# Tuning a minibinder against a Streptomyces acetyltransferase

The target was an acetyltransferase from Streptomyces.

Target sequence: MGVAIRTAGEEDRELLVRLLDDAFQDDPVSGWVFPGAEYRRTTHHRLMGAFTDIVLAGGRIDVTEDGSACALWMSMPADDHGAGDPADDEGPARVRRAVDPENERVEMISRLTAGVHPTGRAHEYLWMIGVVPGRQGEGLGTALIDSVLERCDREGLPAYLEASSARSRLLYERLGFAPAHEPLQLPDGPRMWPMWREPRTP

Starting binder: MFSLYPVFRRFYSPATRRALKYLVYYTNAVAEAADDLDDDDLADFESDLLKEIMSELTPAEQEAFKKAFNLIYGDFDDYIR

Modelled complex:
């Protein structure tokens, strides 16, 4: 029956990194960014660590009490049209160098996804959601998403994500997400599906 | 997923953001055309599309586009015919 869900903290970092690394080993987008099972098995966790650290510091992570699934959320403001520092658009490159300097796809995917991310409206961004292999299809993903979407409905907030598979698209459609943009085609790779959810008003 | 936009959105200038939107448009259009075109016709399509994109961009946006393009595809000038 229903699995208990809690907000993760810094003490959960290693659990979360392992969970995400395991959950995404067979993901088509992870496979494109980290080609080759041996390479992915040994290196992919560095990117999961970077994402986990970012969201622990500035977002919200919900995790099942048994550590079998987690969701990483970031609140996005309506307007981020700051001037920017032209000399400092190297952020994706710094992440690439921390993960594997020779892996340009870490930087490529960061720049391409920035090209589809909606601007102009405040929203909740489901950055990542992972379920350990063997526990998929048990409703854990839905359970993790429901509380945030309930808040989105109460507060009138849209939600956004990029789906990486046809199966996950079906889940998100049932939760009220619809296409936000034409799919993002990774060069020589799979597609990603930007999806947007309007809040349900009472 | 794998986006760094939430962290780095303040560092992306408006020119860079617009350029990245056109880069996505390019990647999608080329992938779709590749289903139907041989290598020579695809190369002509790519060149024509890049010229069209440049015509829509300011000089600053063109520079940002080429920087991201070169990361993904290699030297932009090699694609222009």
């Amino acid at each position: 029956m229903g699995v208990a869900i809690r907000t993760a903290g810094e003490e959960d970092r290693e659990l979360l990194v392992r969970l995400l690394d395991d959950a995404f080993q067979d993901d088509p987008v992870s496979g494109w960014v980290f080609p080759g099972a041996e390479y992915r098995r040994t290196t992919h966790h560095r990117l999961m660590g970077a994402f986990t650290d970012i969201v622990l510091a500035g977002g919200r992570i919900d995790v099942t009490e048994d550590g079998s699934a987690c969701a990483l959320w970031m609140s996005m403001p309506a307007d981020d049209h700051g001037a920017g520092d032209p000399a400092d658009d190297e952020g994706p490159a710094r992440v690439r160098r921390a993960v594997d300097p020779e892996n340009e796809r870490v930087e490529m995917i960061s720049r391409l996804t920035a090209g589809v991310h909606p601007t102009g409206r405040a929203h909740e961004y489901l950055w990542m959601i992972g379920v350990v292999p063997g526990r998929q299809g048990e409703g854990l993903g839905t359970a993790l998403i429901d509380s945030v979407l309930e808040r989105c409905d109460r507060e009138g907030l849209p939600a956004y994500l990029e789906a990486s598979s046809a199966r996950s698209r079906l889940l998100y459609e049932r939760l009220g997400f619809a296409p936000a943009h034409e799919p993002l085609q990774l060069p020589d790779g799979p597609r990603m599906w930007p999806m947007w959810r309007e809040p349900r008003t009472p | 997923m794998f986006s760094l936009y939430p962290v780095f959105r303040r560092f992306y200038s408006p020119a860079t953001r617009r350029a990245l939107k056109y880069l996505v448009y390019y990647t999608n259009a080329v992938a779709e055309a590749a289903d139907d075109l041989d290598d020579d016709d695809l190369a002509d399509f790519e060149s024509d599309l890049l010229k069209e994109i440049m015509s829509e961009l300011t000089p600053a946006e063109q520079e940002a586009f080429k920087k991201a393009f070169n990361l993904i595809y290699g030297d932009f000038d090699d694609y222009i015919r």

Every structure and effect on binding described here was computed, not measured.

## 1. F11Y

The change F11Y was predicted to help binding, making this variant the best design so far. In the binder's first helix, both rings rested against target D88, while binder S3 gained a packing contact with target T113. A hydroxyl may suit these acidic surroundings, but no new hydrogen bond appeared to explain the gain.

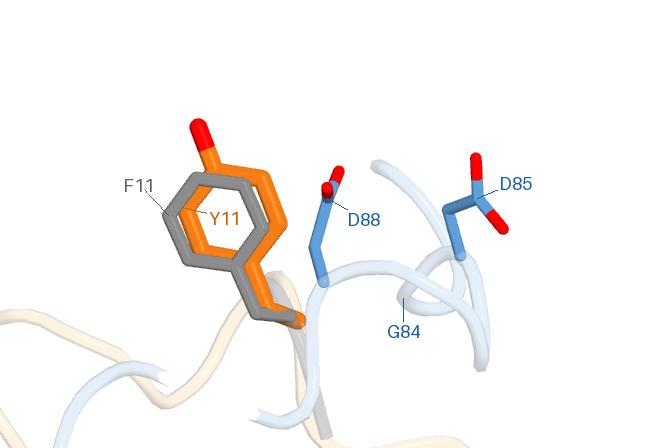
F11Y, with the old side chain in gray, the new one in orange and target G84, D85 and D88 in blue. The close-ups each come from a single predicted structure, whose polar contacts are dashed; the description keeps to bonds found in a majority of the models.

## 2. R10G

With R10G, the modelled grip loosened, so arginine stayed. A backbone hydrogen bond to target G84 gave way to a glancing contact with target D88. The binder shifted, and its M1 lost target F24 and the hydrogen bonds to target Y125 and E162. Glycine's flexibility may have unsettled the first helix.

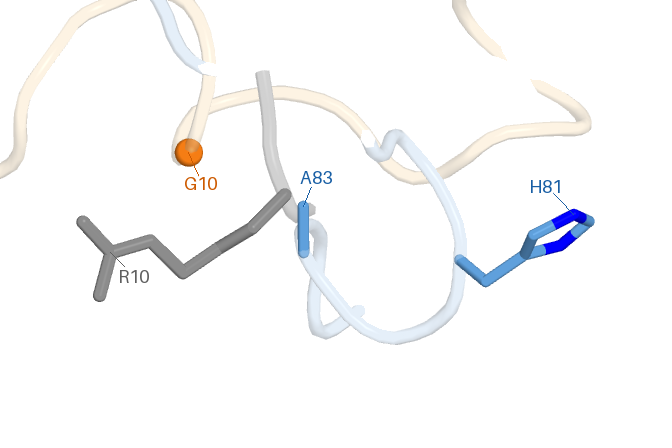
R10G near target H81 and A83.

## 3. R9Y and Y11F

Engineering in R9Y and Y11F gave the target a looser predicted partner, and neither was kept. Binder position 9 traded target P77 for M76, H117 and T119, while position 11 stayed against target D88. The binder moved, breaking its M1 hydrogen bonds to target Y125 and E162. Those losses may have outweighed the new packing, though either change could be responsible.

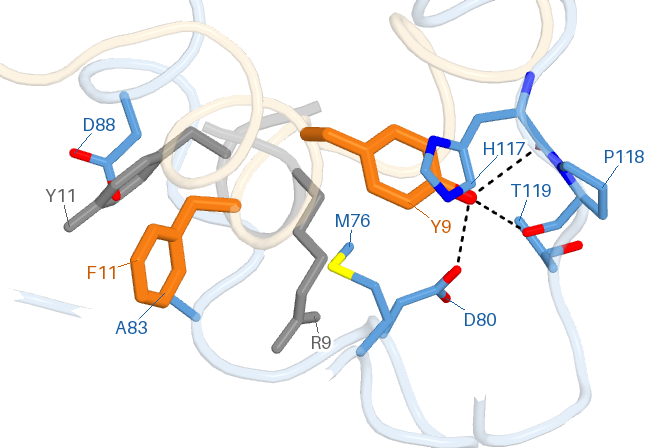
R9Y and Y11F, with target residues including M76, D88, H117 and T119.

## 4. Y11F and Y73F

The variant with Y11F and Y73F was predicted to underperform the best design so far and was dropped. Binder F11 touched target D85 as well as D88, and F73, in the binder's fourth helix, met target P187 just as tyrosine had. These contacts did not explain the decline, or show which lost hydroxyl mattered.

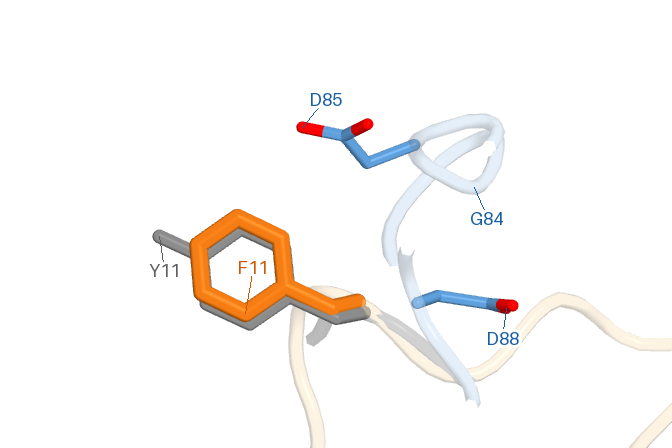
Y11F beside target G84, D85 and D88.

## 5. L4F

Set against the best design so far, L4F fell short in predicted binding, so leucine remained. In the binder's N-terminal loop, L4 had nestled among target F51, P92, V95 and S110. Phenylalanine met target L47 and F51 in an altered pose, and binder M1 lost target F24, Y125 and E162. The site probably fitted a branched side chain better than a broad, rigid ring.

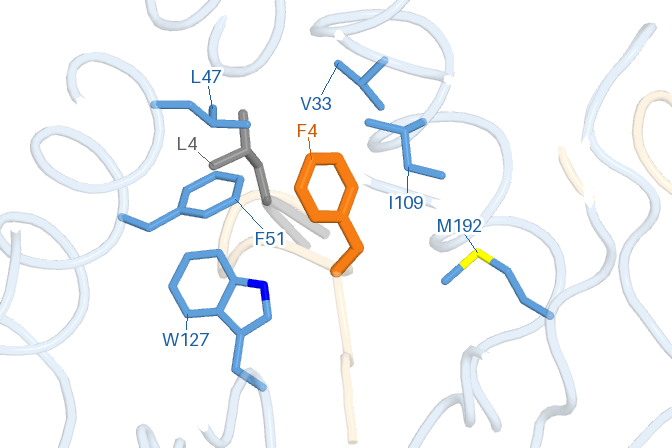
L4F, with the old binder overlaid on the new pose and target residues including L47, F51 and W127.

## 6. I72V and Y73H

Together, I72V and Y73H helped computed binding, and both joined F11Y in the best design so far. In the fourth helix, the smaller valine kept target M108 and P187 but gave up L112. Histidine made no lasting contact where tyrosine had touched target P187. Losing contacts offered no obvious reason for the gain, and neither change could be credited alone.

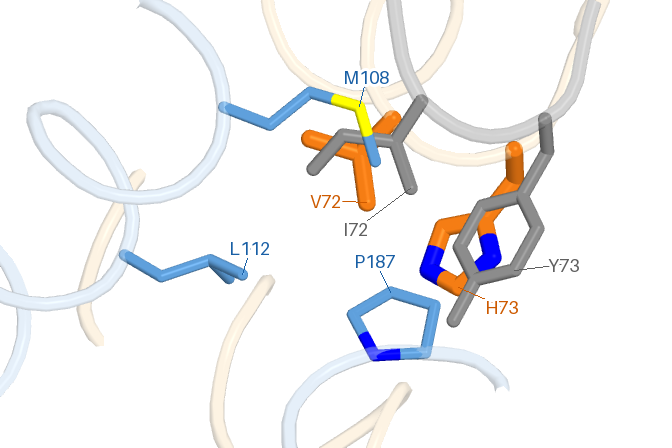
I72V and Y73H with target M108, L112 and P187.

## 7. F2Y and F8W

With F2Y and F8W, the predicted grip slackened, and both were discarded. Binder F2 had occupied a largely hydrophobic pocket lined by target V29, V33, L47, M48, F51 and I109. Tyrosine added hydrogen bonds to target S30 and H44, but lost V33 and a backbone hydrogen bond to S110. Binder W8 kept phenylalanine's target neighbours, G91, P92 and V95. Burying a hydroxyl may have cost more than its bonds repaid, though the bulkier tryptophan could also be responsible.

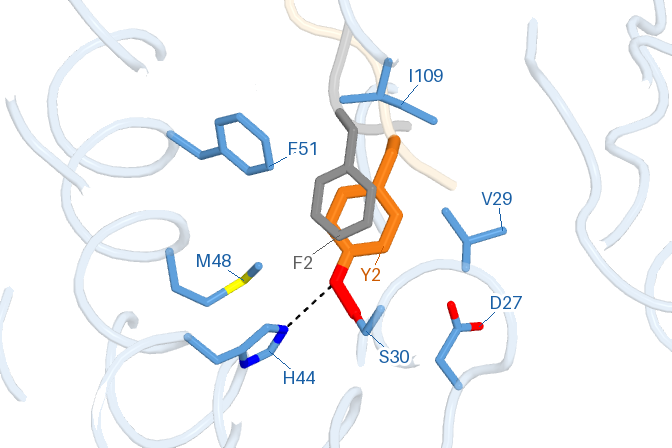
F2Y among target residues including V29, S30, H44 and F51.

## 8. S3E

Introducing S3E made the binder a looser partner in the model, so serine stayed. Binder S3 had hydrogen-bonded to target T113 and, through the backbone, to W127. Glutamate found no stable partner, the binder moved, and its M1 lost target F24, V29 and Y125. A longer side chain probably could not reproduce serine's close-range geometry.

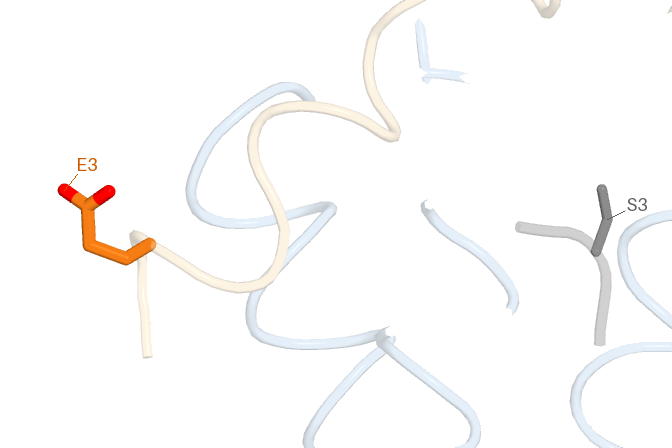
S3E, with the old binder overlaid on the new pose and no target residue near enough to draw.

## 9. P6M

P6M was predicted to hurt binding badly and was rejected. Near the start of the binder's first helix, proline had sat against target strand residues M74, M76, Y125 and W127. Methionine held none of them, and binder M1 lost contacts too. Proline's compact ring likely both fitted this partly aromatic surface and steadied the backbone beside the N-terminal loop.

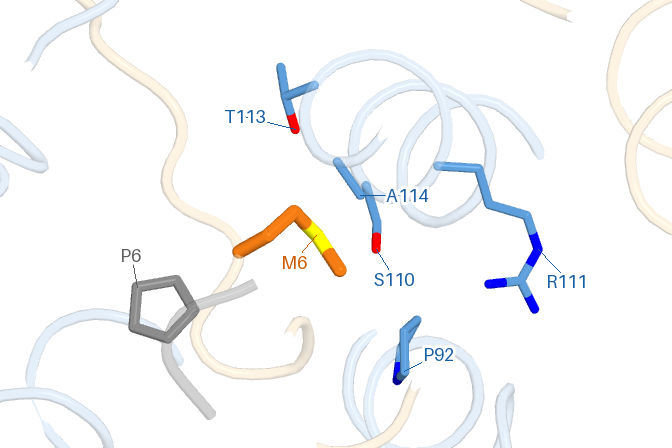
P6M, with the old binder overlaid on the new pose and target residues including P92, S110 and T113.

## 10. R9P

The R9P variant was computed to perform far below the best design so far and was set aside. Binder position 9 left target P77 for I54, P92 and W127 as the binder repositioned, and its M1 lost target F24, V29 and Y125. Proline lacks the backbone NH needed within a helix, so this far in it probably distorted the fold.

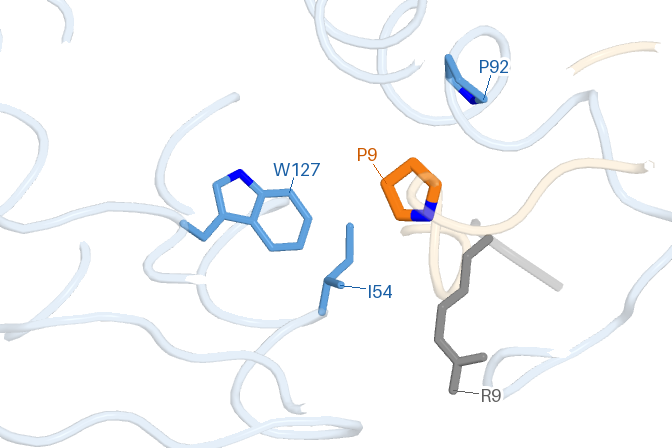
R9P, with the old binder overlaid on the new pose, near target I54, P92 and W127.

## 11. N28L

Compared with the best design so far, N28L came out ahead in predicted binding and was carried forward. In the binder's second helix, asparagine had hydrogen-bonded to the backbone of target P183 and Q185. Leucine instead lay against target E182 and Q185, while binder V24 lost target L184. Polar side chains have carbon stems, and covering these may have been worth more than hydrogen bonds that water could also supply.

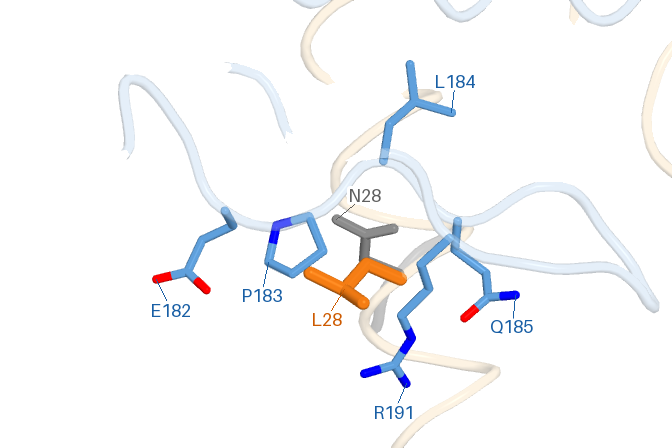
N28L beside target E182, P183, L184, Q185 and R191.

## 12. F2S and L28S

Under F2S and L28S, the modelled grip weakened greatly, and neither was retained. Binder S2 abandoned the hydrophobic pocket to bond with the backbone of target L126 and W127, while binder S28 only grazed target P183 and Q185. Binder M1 also lost its bonds to target Y125 and E162. Removing nonpolar bulk was the likely cause, though each site's share remained unknown.

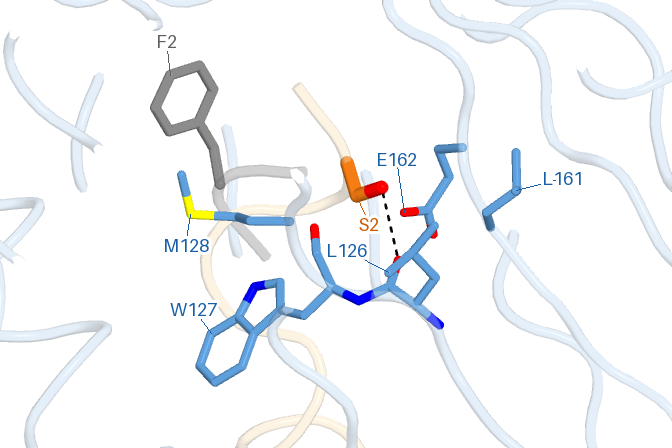
F2S, with the old binder overlaid on the new pose and target residues including L126, W127 and E162.

## 13. S3M

Building in S3M produced a far looser predicted partner, so it was not adopted. Serine's bonds to target T113 and W127 vanished, and methionine settled against nothing. In the displaced binder, Y12 and S13 gained hydrogen bonds to target S110 and D89 respectively, which apparently could not offset binder M1 losing target F24, V29 and Y125.

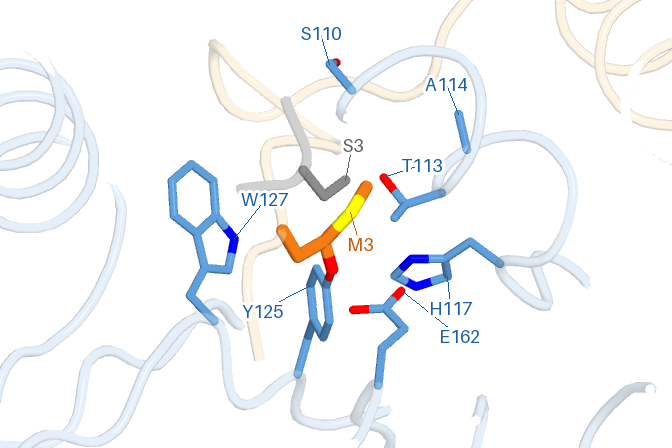
S3M with target residues including T113, Y125 and W127.

## 14. M1L and S3F

With M1L and S3F, the binder was predicted to trail the best design so far by a wide margin, and both were dropped. Binder M1 had touched target F24, V29 and M192, its backbone bonding to Y125, W127 and E162. Neither new residue engaged the target consistently, and binder F2 lost target V29 and I109. Since other replacements of serine hurt on their own, M1L could not be judged separately.

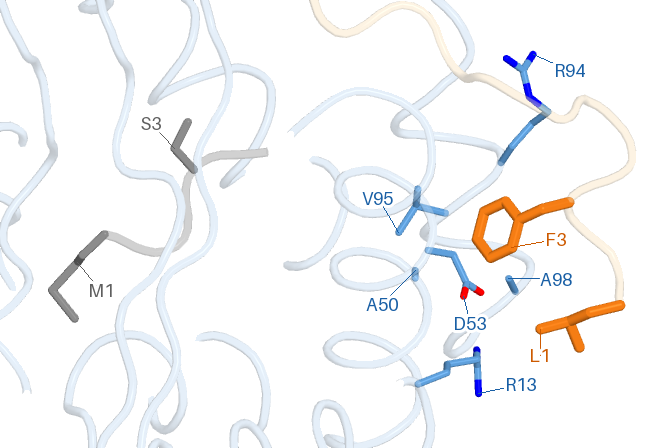
M1L and S3F, with the old binder overlaid on the new pose and target residues including A50, D53 and V95.

## 15. S3W

Against the best design so far, S3W ranked lower in predicted binding, and serine was retained. Tryptophan exchanged the bonds to target T113 and W127 for contact with L47 and F51, as the binder moved and its M1 and F2 both lost target V29. That hydrophobic contact may explain why it fared less badly than methionine, although glutamate also did so without it.

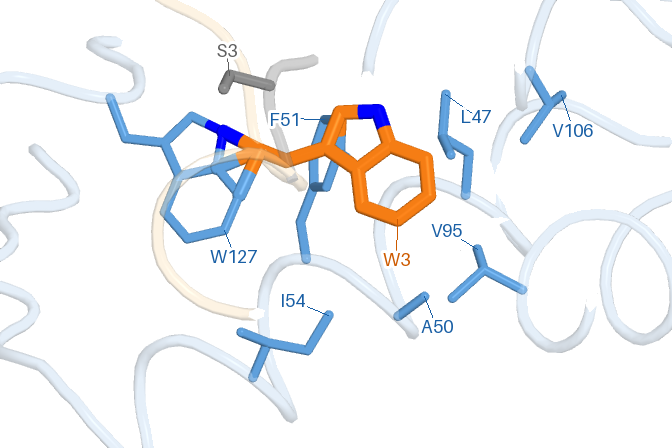
S3W with target residues including L47, F51 and W127.

## The resulting design

The best design overall carried F11Y, N28L, I72V and Y73H. Its predicted binding was far better than the start's, and its interface was modelled with confidence.

Final binder: MFSLYPVFRRYYSPATRRALKYLVYYTLAVAEAADDLDDDDLADFESDLLKEIMSELTPAEQEAFKKAFNLVHGDFDDYIR

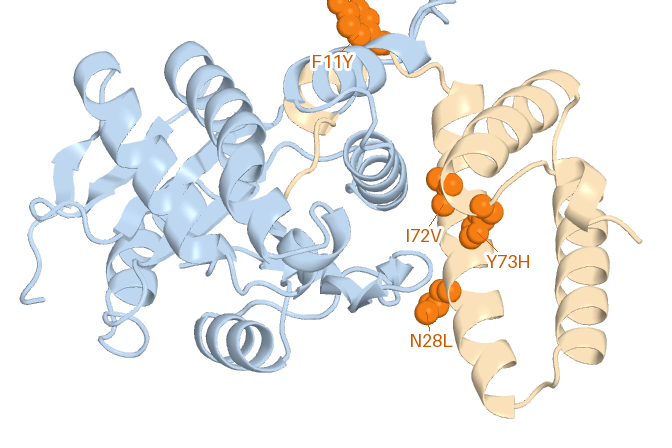
The final complex, with the target pale blue, the binder pale orange and the side chains that differ from the start as orange spheres.

## What this target wants from a binder

The predictions favored keeping the binder's N-terminal anchor intact. That meant M1 with its backbone hydrogen bonds, phenylalanine at 2 in the hydrophobic pocket, a small serine at 3 bonded to target T113, leucine at 4, and proline at 6 against target Y125 and W127. Most variants with weaker predicted binding lost contacts at binder M1, even when the change lay several residues away.

The predicted gains came farther along the binder: tyrosine at 11 beside target D88, leucine at 28 against target E182 and Q185, and the pairing of V72 with H73. Binder L20, L23, V24 and L71 supplied further nonpolar contact along a target helix, but were never varied.

The predictions argued against larger side chains at binder position 3, phenylalanine at 4, methionine at 6, proline at 9 and glycine at 10. Polar replacements at 2 also looked unfavorable, though they were tested only alongside other changes. New contacts elsewhere did not make up for a disturbed anchor in any modelled variant.